The starting design was an antibody Fv modelled against the FMN-binding domain protein of Segatella buccae, with both its heavy and light chains resting on a surface of loops and helices.

Target sequence: MKGIKYLAAASMVAAAVVFMSASDSSISQSGDTTVVNTTLIGKNIRGFKGQTPVKIFIKDNKVVKVEALDNKETPKFFNRAKAVLAEFSGKSVSKADKMKVDGVSGATYSSKALIENVQTGLKYYKEQAKK

Starting design: VH: QVQLVQSGAEVKKPGASVKVSCKAFGYTFTDYIIHWVRQAPGQGLEWVGWITDELEPPRYAQKFQGRVTMTRDTSISTAYMELSRLRSDDTAVYYCARRGKLVSDDGESWGQGTMVTVSS VL: DIQMTQSPSSVSASVGDRVTIACQASQYIADRVNWYQQRPGKAPQLLIYKADNLQSGVPSRFSGSGSGTDFTLTINSLQPEDFATYYCQQSLAVPSTFGGGTKLEIK

Predicted starting complex, target first:
């Protein structure tokens, strides 16, 4: 029964709305900058207490910055974990998607979740660009 | 290069506990994630949980929450999984697997497995 | 939890054949799929990580493909040592979950 929430919609209309919203809301454009929001595509990526969504700002196929979004992680651990996000700035999307980034000792759950969110978002960006 | 050696087979009665050890050899000082996976006879693989460094608590699959305890002793490079209140359907081979802190790291190593038999 | 549905549950093939094994995730998992080979009496061994990356030391006749929810492991020119059970695993969400397995039997 794991994961059937997506498939267990009693109404086809409700299920369709959920799928449509997830696809459309993850990538947006602001001027010459593309913004990838991992709230929906990374919803199953969890730190210790919950999701750790991010916004990835991309210009000319380079990561400009990554911002952590609101989450329920323990602030002490999360503040240490956020350091991993800086590793992505200035990298091309292709390099950032594939590069090895270590989690933060003592904040493994939060930092791994952040890394996963970023790389999932970058993979999604690349997949959409191929269309 | 990295090798994980697990403790020997165990036979237990229902209601007892078992503690399986997993000793790591040939790895660097860098912390790793230890996953525990089990396989009942003739069945597929089932994730039990994982343990990271000692600053964070282990995470368990909901099915095992309250019955499993994962610990580690870094001074002897050994991880432990203890499962309590054993039932016959806990009969399985229990594997430890080591992964780097990276999600997509190809440095995965598996122990040889520990058969735990729970019989009345 | 994310369910991984693997098919077929078993396949019988001859040496030299091409075999394809499918795995479907109940939710989007990007490319976070691993493929494992498990020989009888042995621990699983990683073949493919991140959907299409060949693990070091794995023969090039093994390949993976897919993204999103649908994934495939392909074995080209099947060899006698490929007789084993194969599992997919999603590594995006915790708990990590495995497909039900595909037993590959050599005719």
């Amino acid at each position: 029964m794991k994961g059937i929430k997506y498939l267990a919609a009693a109404s086809m209309v409700a299920a369709a709305v959920v799928f449509m919203s997830a696809s459309d809301s993850s990538i947006s454009q602001s001027g010459d900058t593309t913004v990838v929001n991992t709230t929906l595509i990374g919803k199953n990526i969890r730190g210790f207490k919950g999701q750790t969504p991010v916004k990835i700002f991309i210009k000319d196929n380079k990561v400009v910055k990554v911002e952590a979004l609101d989450n329920k992680e323990t602030p002490k651990f999360f503040n240490r974990a956020k350091a991993v996000l800086a590793e992505f700035s200035g990298k091309s999307v292709s390099k950032a998607d594939k590069m090895k980034v270590d989690g933060v000792s003592g904040a493994t759950y939060s930092s791994k979740a952040l890394i996963e969110n970023v790389q999932t978002g970058l993979k999604y960006y690349k997949e959409q660009a191929k269309k | 290069q990295v090798q994980l050696v697990q403790s020997g087979a165990e036979v237990k009665k229902p209601g007892a506990s078992v503690k399986v050890s997993c000793k790591a050899f040939g790895y660097t000082f860098t912390d790793y994630i230890i996953h525990w996976v089990r396989q009942a006879p003739g069945q597929g693989l089932e994730w039990v949980g994982w343990i990271t460094d000692e600053l964070e608590p282990p995470r368990y699959a909901q099915k095992f929450q309250g019955r499993v305890t994962m610990t580690r002793d870094t001074s002897i490079s050994t991880a432990y999984m203890e499962l309590s209140r054993l039932r016959s359907d806990d009969t399985a081979v229990y594997y430890c697997a080591r992964r780097g802190k990276l999600v997509s790291d190809d440095g995965e190593s598996w122990g040889q497995g520990t058969m735990v038999t729970v019989s009345s | 939890d994310i369910q991984m549905t693997q098919s077929p549950s078993s396949v019988s093939a001859s040496v030299g054949d091409r075999v394809t094994i499918a795995c479907q995730a109940s939710q989007y998992i990007a490319d976070r799929v691993n493929w494992y080979q498990q020989r009888p009496g042995k621990a699983p061994q990683l073949l493919i990580y991140k959907a299409d990356n060949l693990q070091s030391g794995v023969p090039s006749r093994f390949s993976g493909s897919g993204s999103g929810t649908d994934f495939t492991l392909t074995i080209n020119s099947l060899q006698p040592e490929d007789f084993a059970t194969y599992y997919c695993q999603q590594s995006l969400a915790v708990p990590s979950t495995f497909g039900g397995g595909t037993k590959l039997e050599i005719k």

Residues are numbered sequentially along each chain, and those labelled heavy or light belong to the antibody. Heavy CDR-H2 covered the target's Ser105 to Tyr109, while heavy Ile33 and Trp50 lay against target Lys112. Light CDR-L1 followed the target's helical face from Glu116 to Glu127, and CDR-L3 met a target loop at Asn44 and Ile45. All structures were computed, and every verdict on binding came from a prediction about the interface, not a measurement.

## Candidate 1: heavy 99 and light 93

The pair heavy R99E/light A93G was predicted to strengthen binding. Heavy Arg99 in CDR-H3 had lacked a steady partner, whereas glutamate formed a salt bridge with target Lys112. In CDR-L3, glycine gave up most of alanine's contact with target Asn44. The Fv shifted, bringing heavy Ile33 against target Thr108 and letting the backbones of heavy Leu102 and Val103 hydrogen-bond to target Asp102. Removing a positive charge near a lysine may have helped, although neither mutation was tested alone. This candidate became the parent, the design on which further mutations were made.

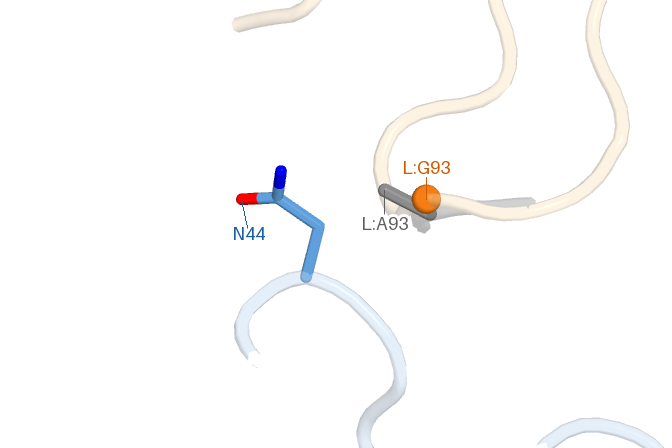
Light A93G beside target Asn44, with the old side chain in gray, the new in orange and target residues in blue. Throughout, dashed lines are the polar contacts of just the one model drawn; only those that persist from model to model count as bonds in the text.

## Candidate 2: light 32 and 50

Light R32S/K50T underperformed the parent badly in silico. Light Arg32 in CDR-L1 had made a salt bridge with target Glu116, and both it and light Lys50 in CDR-L2 had hydrogen-bonded to target Gln119. The candidate could not be placed reliably on the target. Short, neutral side chains probably could not replace these long, charged ones, though each mutation's share was unresolved.

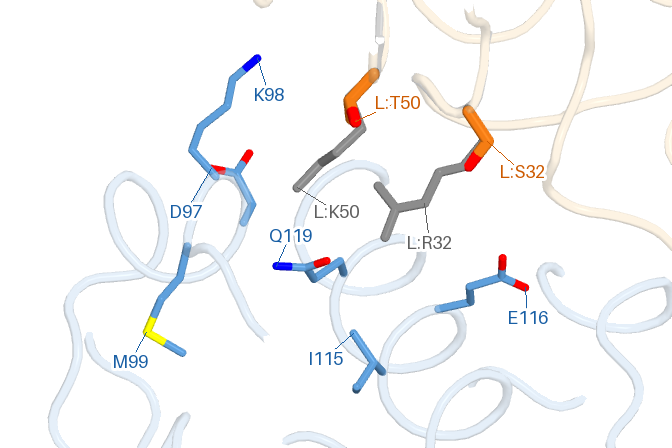
Light R32S/K50T with target residues including Asp97, Glu116 and Gln119.

## Candidate 3: light 28

The calculation strongly disfavored light Y28V. The parent's CDR-L1 tyrosine had rested against target Tyr124 and Glu127, hydrogen-bonding to the backbone of the former and also to the latter. With valine, no dependable binding orientation emerged. The site appeared to need a broad ring and a polar tip, neither of which valine offers.

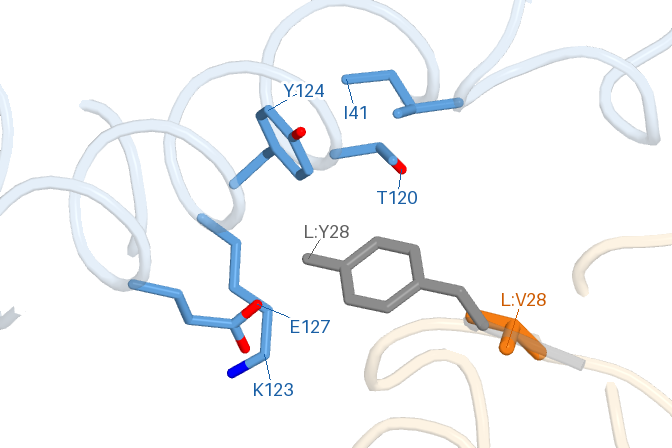
Light Y28V among target Ile41, Tyr124 and Glu127.

## Candidate 4: light 93

Light G93Q was expected to give a weaker binder. Glutamine lay against target Asn44, which glycine had only grazed, so lost contact at this position was not the explanation. CDR-L3 may have preferred a small or flexible residue here, and the parent kept its glycine.

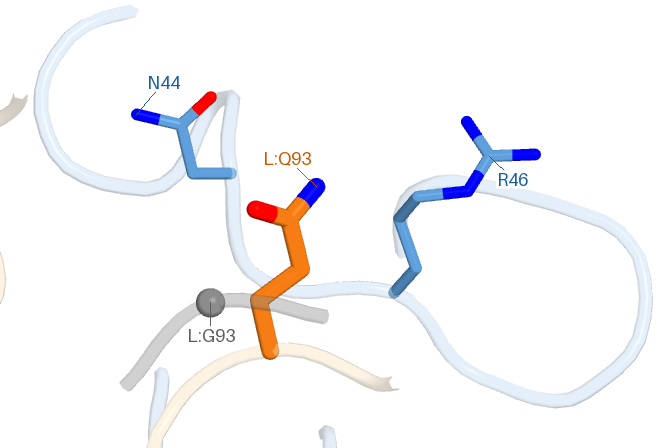
Light G93Q near target Asn44 and Arg46.

## Candidate 5: light 28 and 93

Together, light Y28R/G93Y were predicted to be very harmful. The modelled complex was too uncertain for new contacts to be assigned. Arginine removed the ring that had met target Tyr124 and Glu127, while the incoming tyrosine added bulk beside target Asn44. Either could have contributed, since both positions had already been sensitive to single mutations.

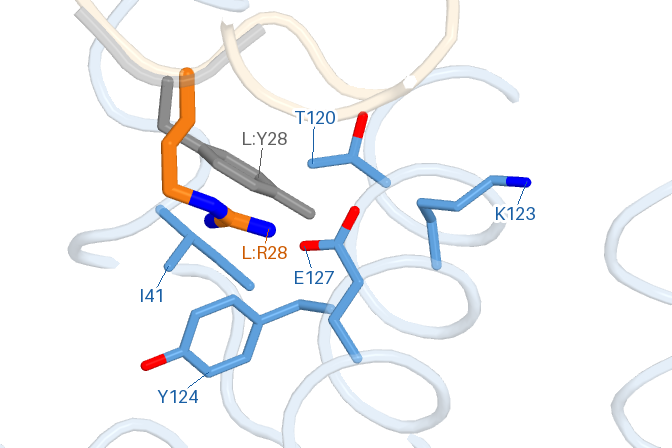
Light Y28R, laid onto the parent's pose, with target Ile41, Tyr124 and Glu127.

## Candidate 6: heavy 31 and 102

Heavy D31E/L102M left predicted binding essentially unchanged. Neither acid at heavy 31 in CDR-H1 engaged the target consistently. In CDR-H3, methionine reproduced leucine's packing against target Lys100 and its backbone hydrogen bond to target Asp102. These conservative exchanges apparently preserved the local chemistry, and they were not carried forward.

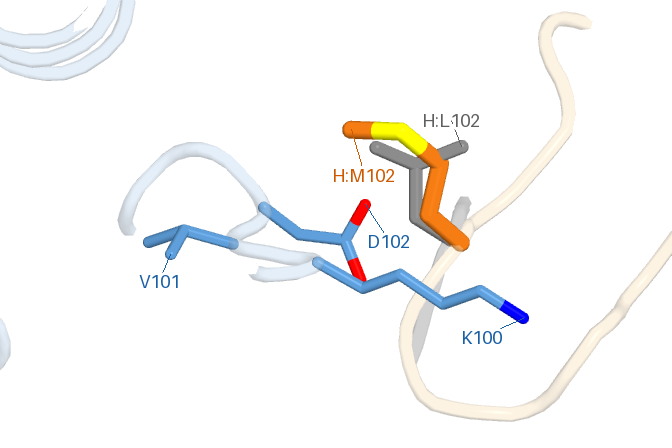
Heavy L102M alongside target Lys100, Val101 and Asp102.

## Candidate 7: light 28 and 50

Light Y28E/K50N was predicted to weaken binding. Neither new residue found a steady partner, so the tyrosine's interactions with target Tyr124 and Glu127 disappeared, as did the lysine's hydrogen bond to target Gln119. The Fv moved, separating light Ala30 from target Thr120 and breaking the bond from light Ser67 to target Glu127. Light Asp31 drew away from the like-charged target Asp97, evidently without compensating. Loss of the aromatic ring was a plausible cause, though not an isolated one.

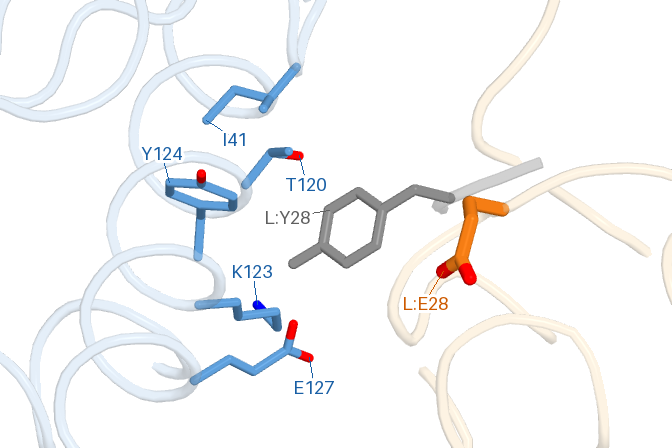
Light Y28E with target Ile41, Lys123, Tyr124 and Glu127.

## Candidate 8: light 28 and 50 revisited

With light Y28K/K50N, the Fv was expected to be a much weaker binder than the parent. Lysine might in principle have paired with target Glu127, the tyrosine's former partner, but no credible docking arrangement was found. Since neither charge at light 28 had served alongside light Asn50, charge seemed a poor substitute for the ring's fit.

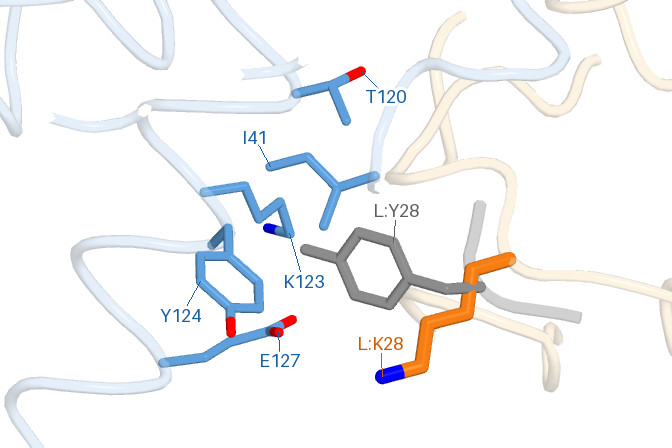
Light Y28K near target Ile41, Tyr124 and Glu127.

## Candidate 9: heavy 52 and 102

Heavy T52V/L102N outperformed the parent in silico. Valine, similar in shape to threonine but nonpolar, kept the CDR-H2 contacts with target Thr108 and Tyr109. Asparagine gave up leucine's contact with target Lys100 and both packed against and hydrogen-bonded to target Asp102.

As the pose adjusted, heavy Glu56 reached target Gly106 and light Tyr28 reached target Ile41, while heavy Lys101 lost contact with target Asp102 and heavy Val103 with target Lys100 and Asp102. An amide suits an acidic neighbor, but the gain could equally have come from the valine or the repositioning. Both mutations passed into the new parent.

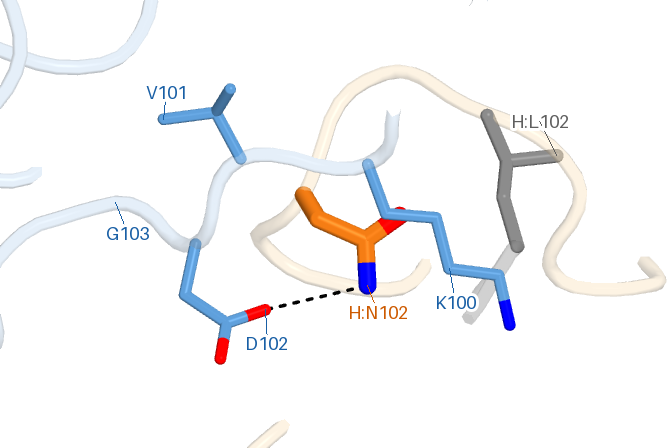
Heavy L102N with target Lys100 to Gly103, the old binder laid onto the new pose.

## Candidate 10: heavy 100

Heavy G100P was disfavored by the calculation. Neither residue touched the target steadily, yet the pose changed and heavy Glu56 gained a hydrogen bond to the backbone of target Ala107. The contacts did not account for the decline. Proline may have restricted a CDR-H3 conformation that glycine allowed.

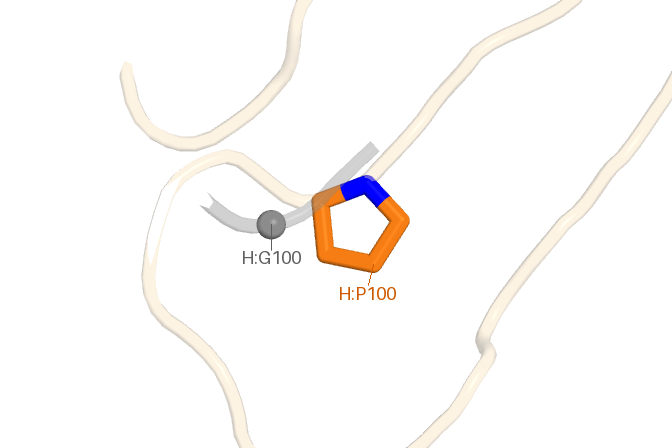
Heavy G100P, with no target residue near enough to be drawn.

## Candidate 11: light 94

Light V94E was predicted to strengthen binding greatly. Valine in CDR-L3 had only brushed target Asn44, and glutamate made similarly marginal contact with target Asn44 and Arg46. Elsewhere, heavy Asn102 lost its packing against target Asp102. Such modest changes did not explain so large a gain, although longer-range attraction between the new carboxylate and target Arg46 was a reasonable inference. This candidate became the parent.

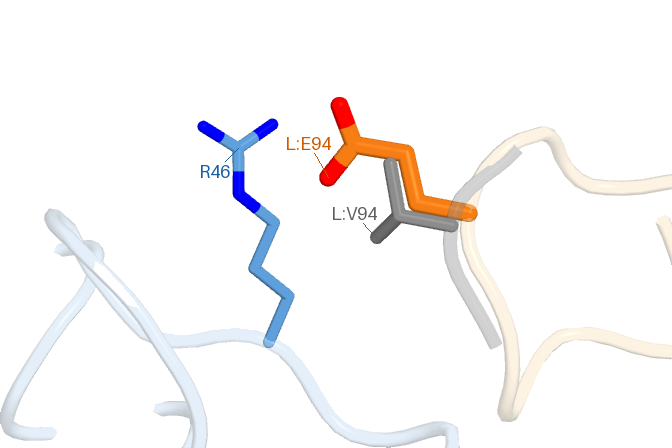
Light V94E near target Arg46.

## Candidate 12: light 30

A large predicted loss of binding followed light A30L. Leucine touched target Thr120 and Lys123 just as alanine had, but nearby light Tyr28 lost its packing against target Ile41 and Glu127. Light Asp31 also moved away from target Asp97. The larger side chain probably wedged CDR-L1 off the helix, unseating the tyrosine.

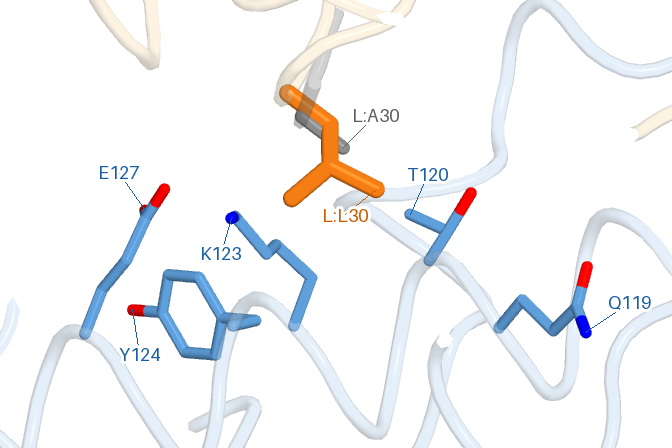
Light A30L with target Thr120, Lys123 and Glu127.

## Candidate 13: heavy 99

Heavy E99D was predicted to be harmless but offered no advantage, and the parent was retained. The shorter acid lost the salt bridge to target Lys112, while light Tyr28 gained contact with target Thr120. The bridge thus appeared dispensable, suggesting that any earlier benefit at heavy 99 owed more to replacing arginine than to that particular ion pair.

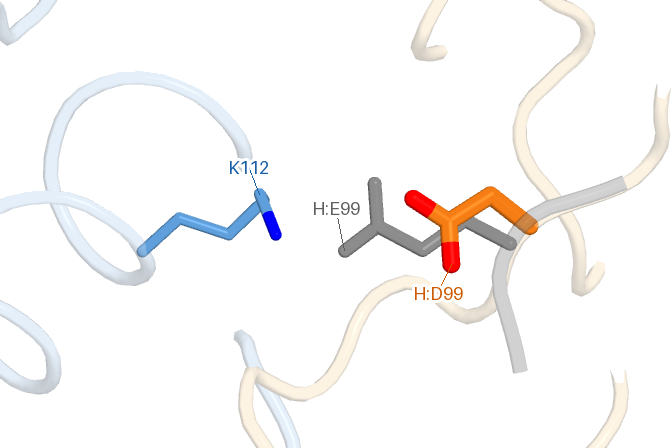
Heavy E99D beside target Lys112.

## Candidate 14: light 28 and 49

Light Y28N/Y49A underperformed by a wide margin in silico. Asparagine only skimmed target Ile41, where tyrosine had packed against target Ile41, Tyr124 and Glu127 and hydrogen-bonded to the last. The framework residue at light 49 had no stable target contact before or after. In the altered pose, heavy Val103 met target Lys112, heavy Asp53 lost its packing against target Thr108, and light Asp31 left target Asp97. Losing light Tyr28 was the likelier cause, though an indirect framework effect remained possible.

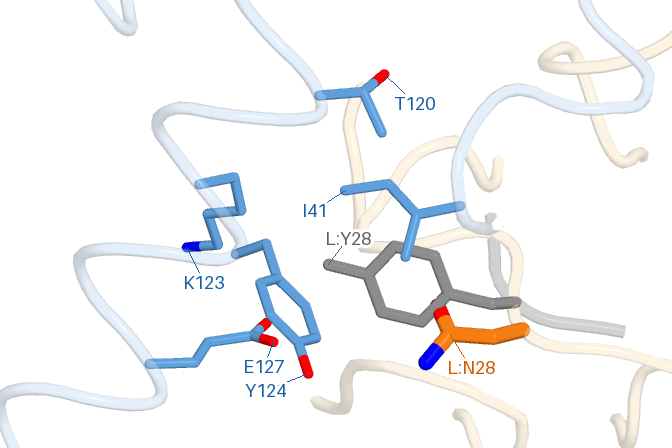
Light Y28N among target Ile41, Tyr124 and Glu127.

## The resulting design

Candidate 11 was the best overall and was expected to be a far stronger binder than the start. It carried heavy T52V/R99E/L102N and light A93G/V94E, and its interface was modelled with confidence.

Final design: VH: QVQLVQSGAEVKKPGASVKVSCKAFGYTFTDYIIHWVRQAPGQGLEWVGWIVDELEPPRYAQKFQGRVTMTRDTSISTAYMELSRLRSDDTAVYYCAREGKNVSDDGESWGQGTMVTVSS VL: DIQMTQSPSSVSASVGDRVTIACQASQYIADRVNWYQQRPGKAPQLLIYKADNLQSGVPSRFSGSGSGTDFTLTINSLQPEDFATYYCQQSLGEPSTFGGGTKLEIK

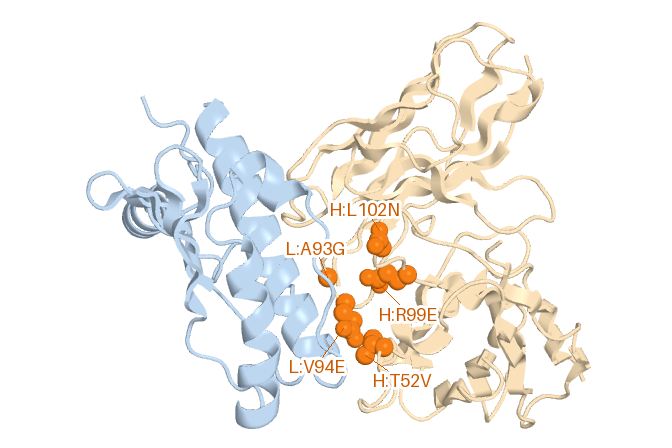
The whole final complex, with the target in pale blue, the binder in pale orange and side chains that differ from the start as orange spheres.

The predictions favored a close fit of CDR-L1 to the target's helical face: tyrosine at light 28 against Ile41, Tyr124 and Glu127, a small residue at light 30 against Thr120 and Lys123, and probably arginine at light 32 for Glu116 and Gln119. On the heavy chain, CDR-H2 supplied packing and hydrogen bonds around target Gly106 to Tyr109, though only position 52 was varied there.

The clearest single predicted gain came from glutamate at light 94, near target Arg46. Either acid served at heavy 99, while heavy Val52 and Asn102 were favored as a pair. The calculations disfavored every candidate that replaced light Tyr28, as well as added bulk at light 30 or 93, proline at heavy 100, and the joint removal of light Arg32 and Lys50.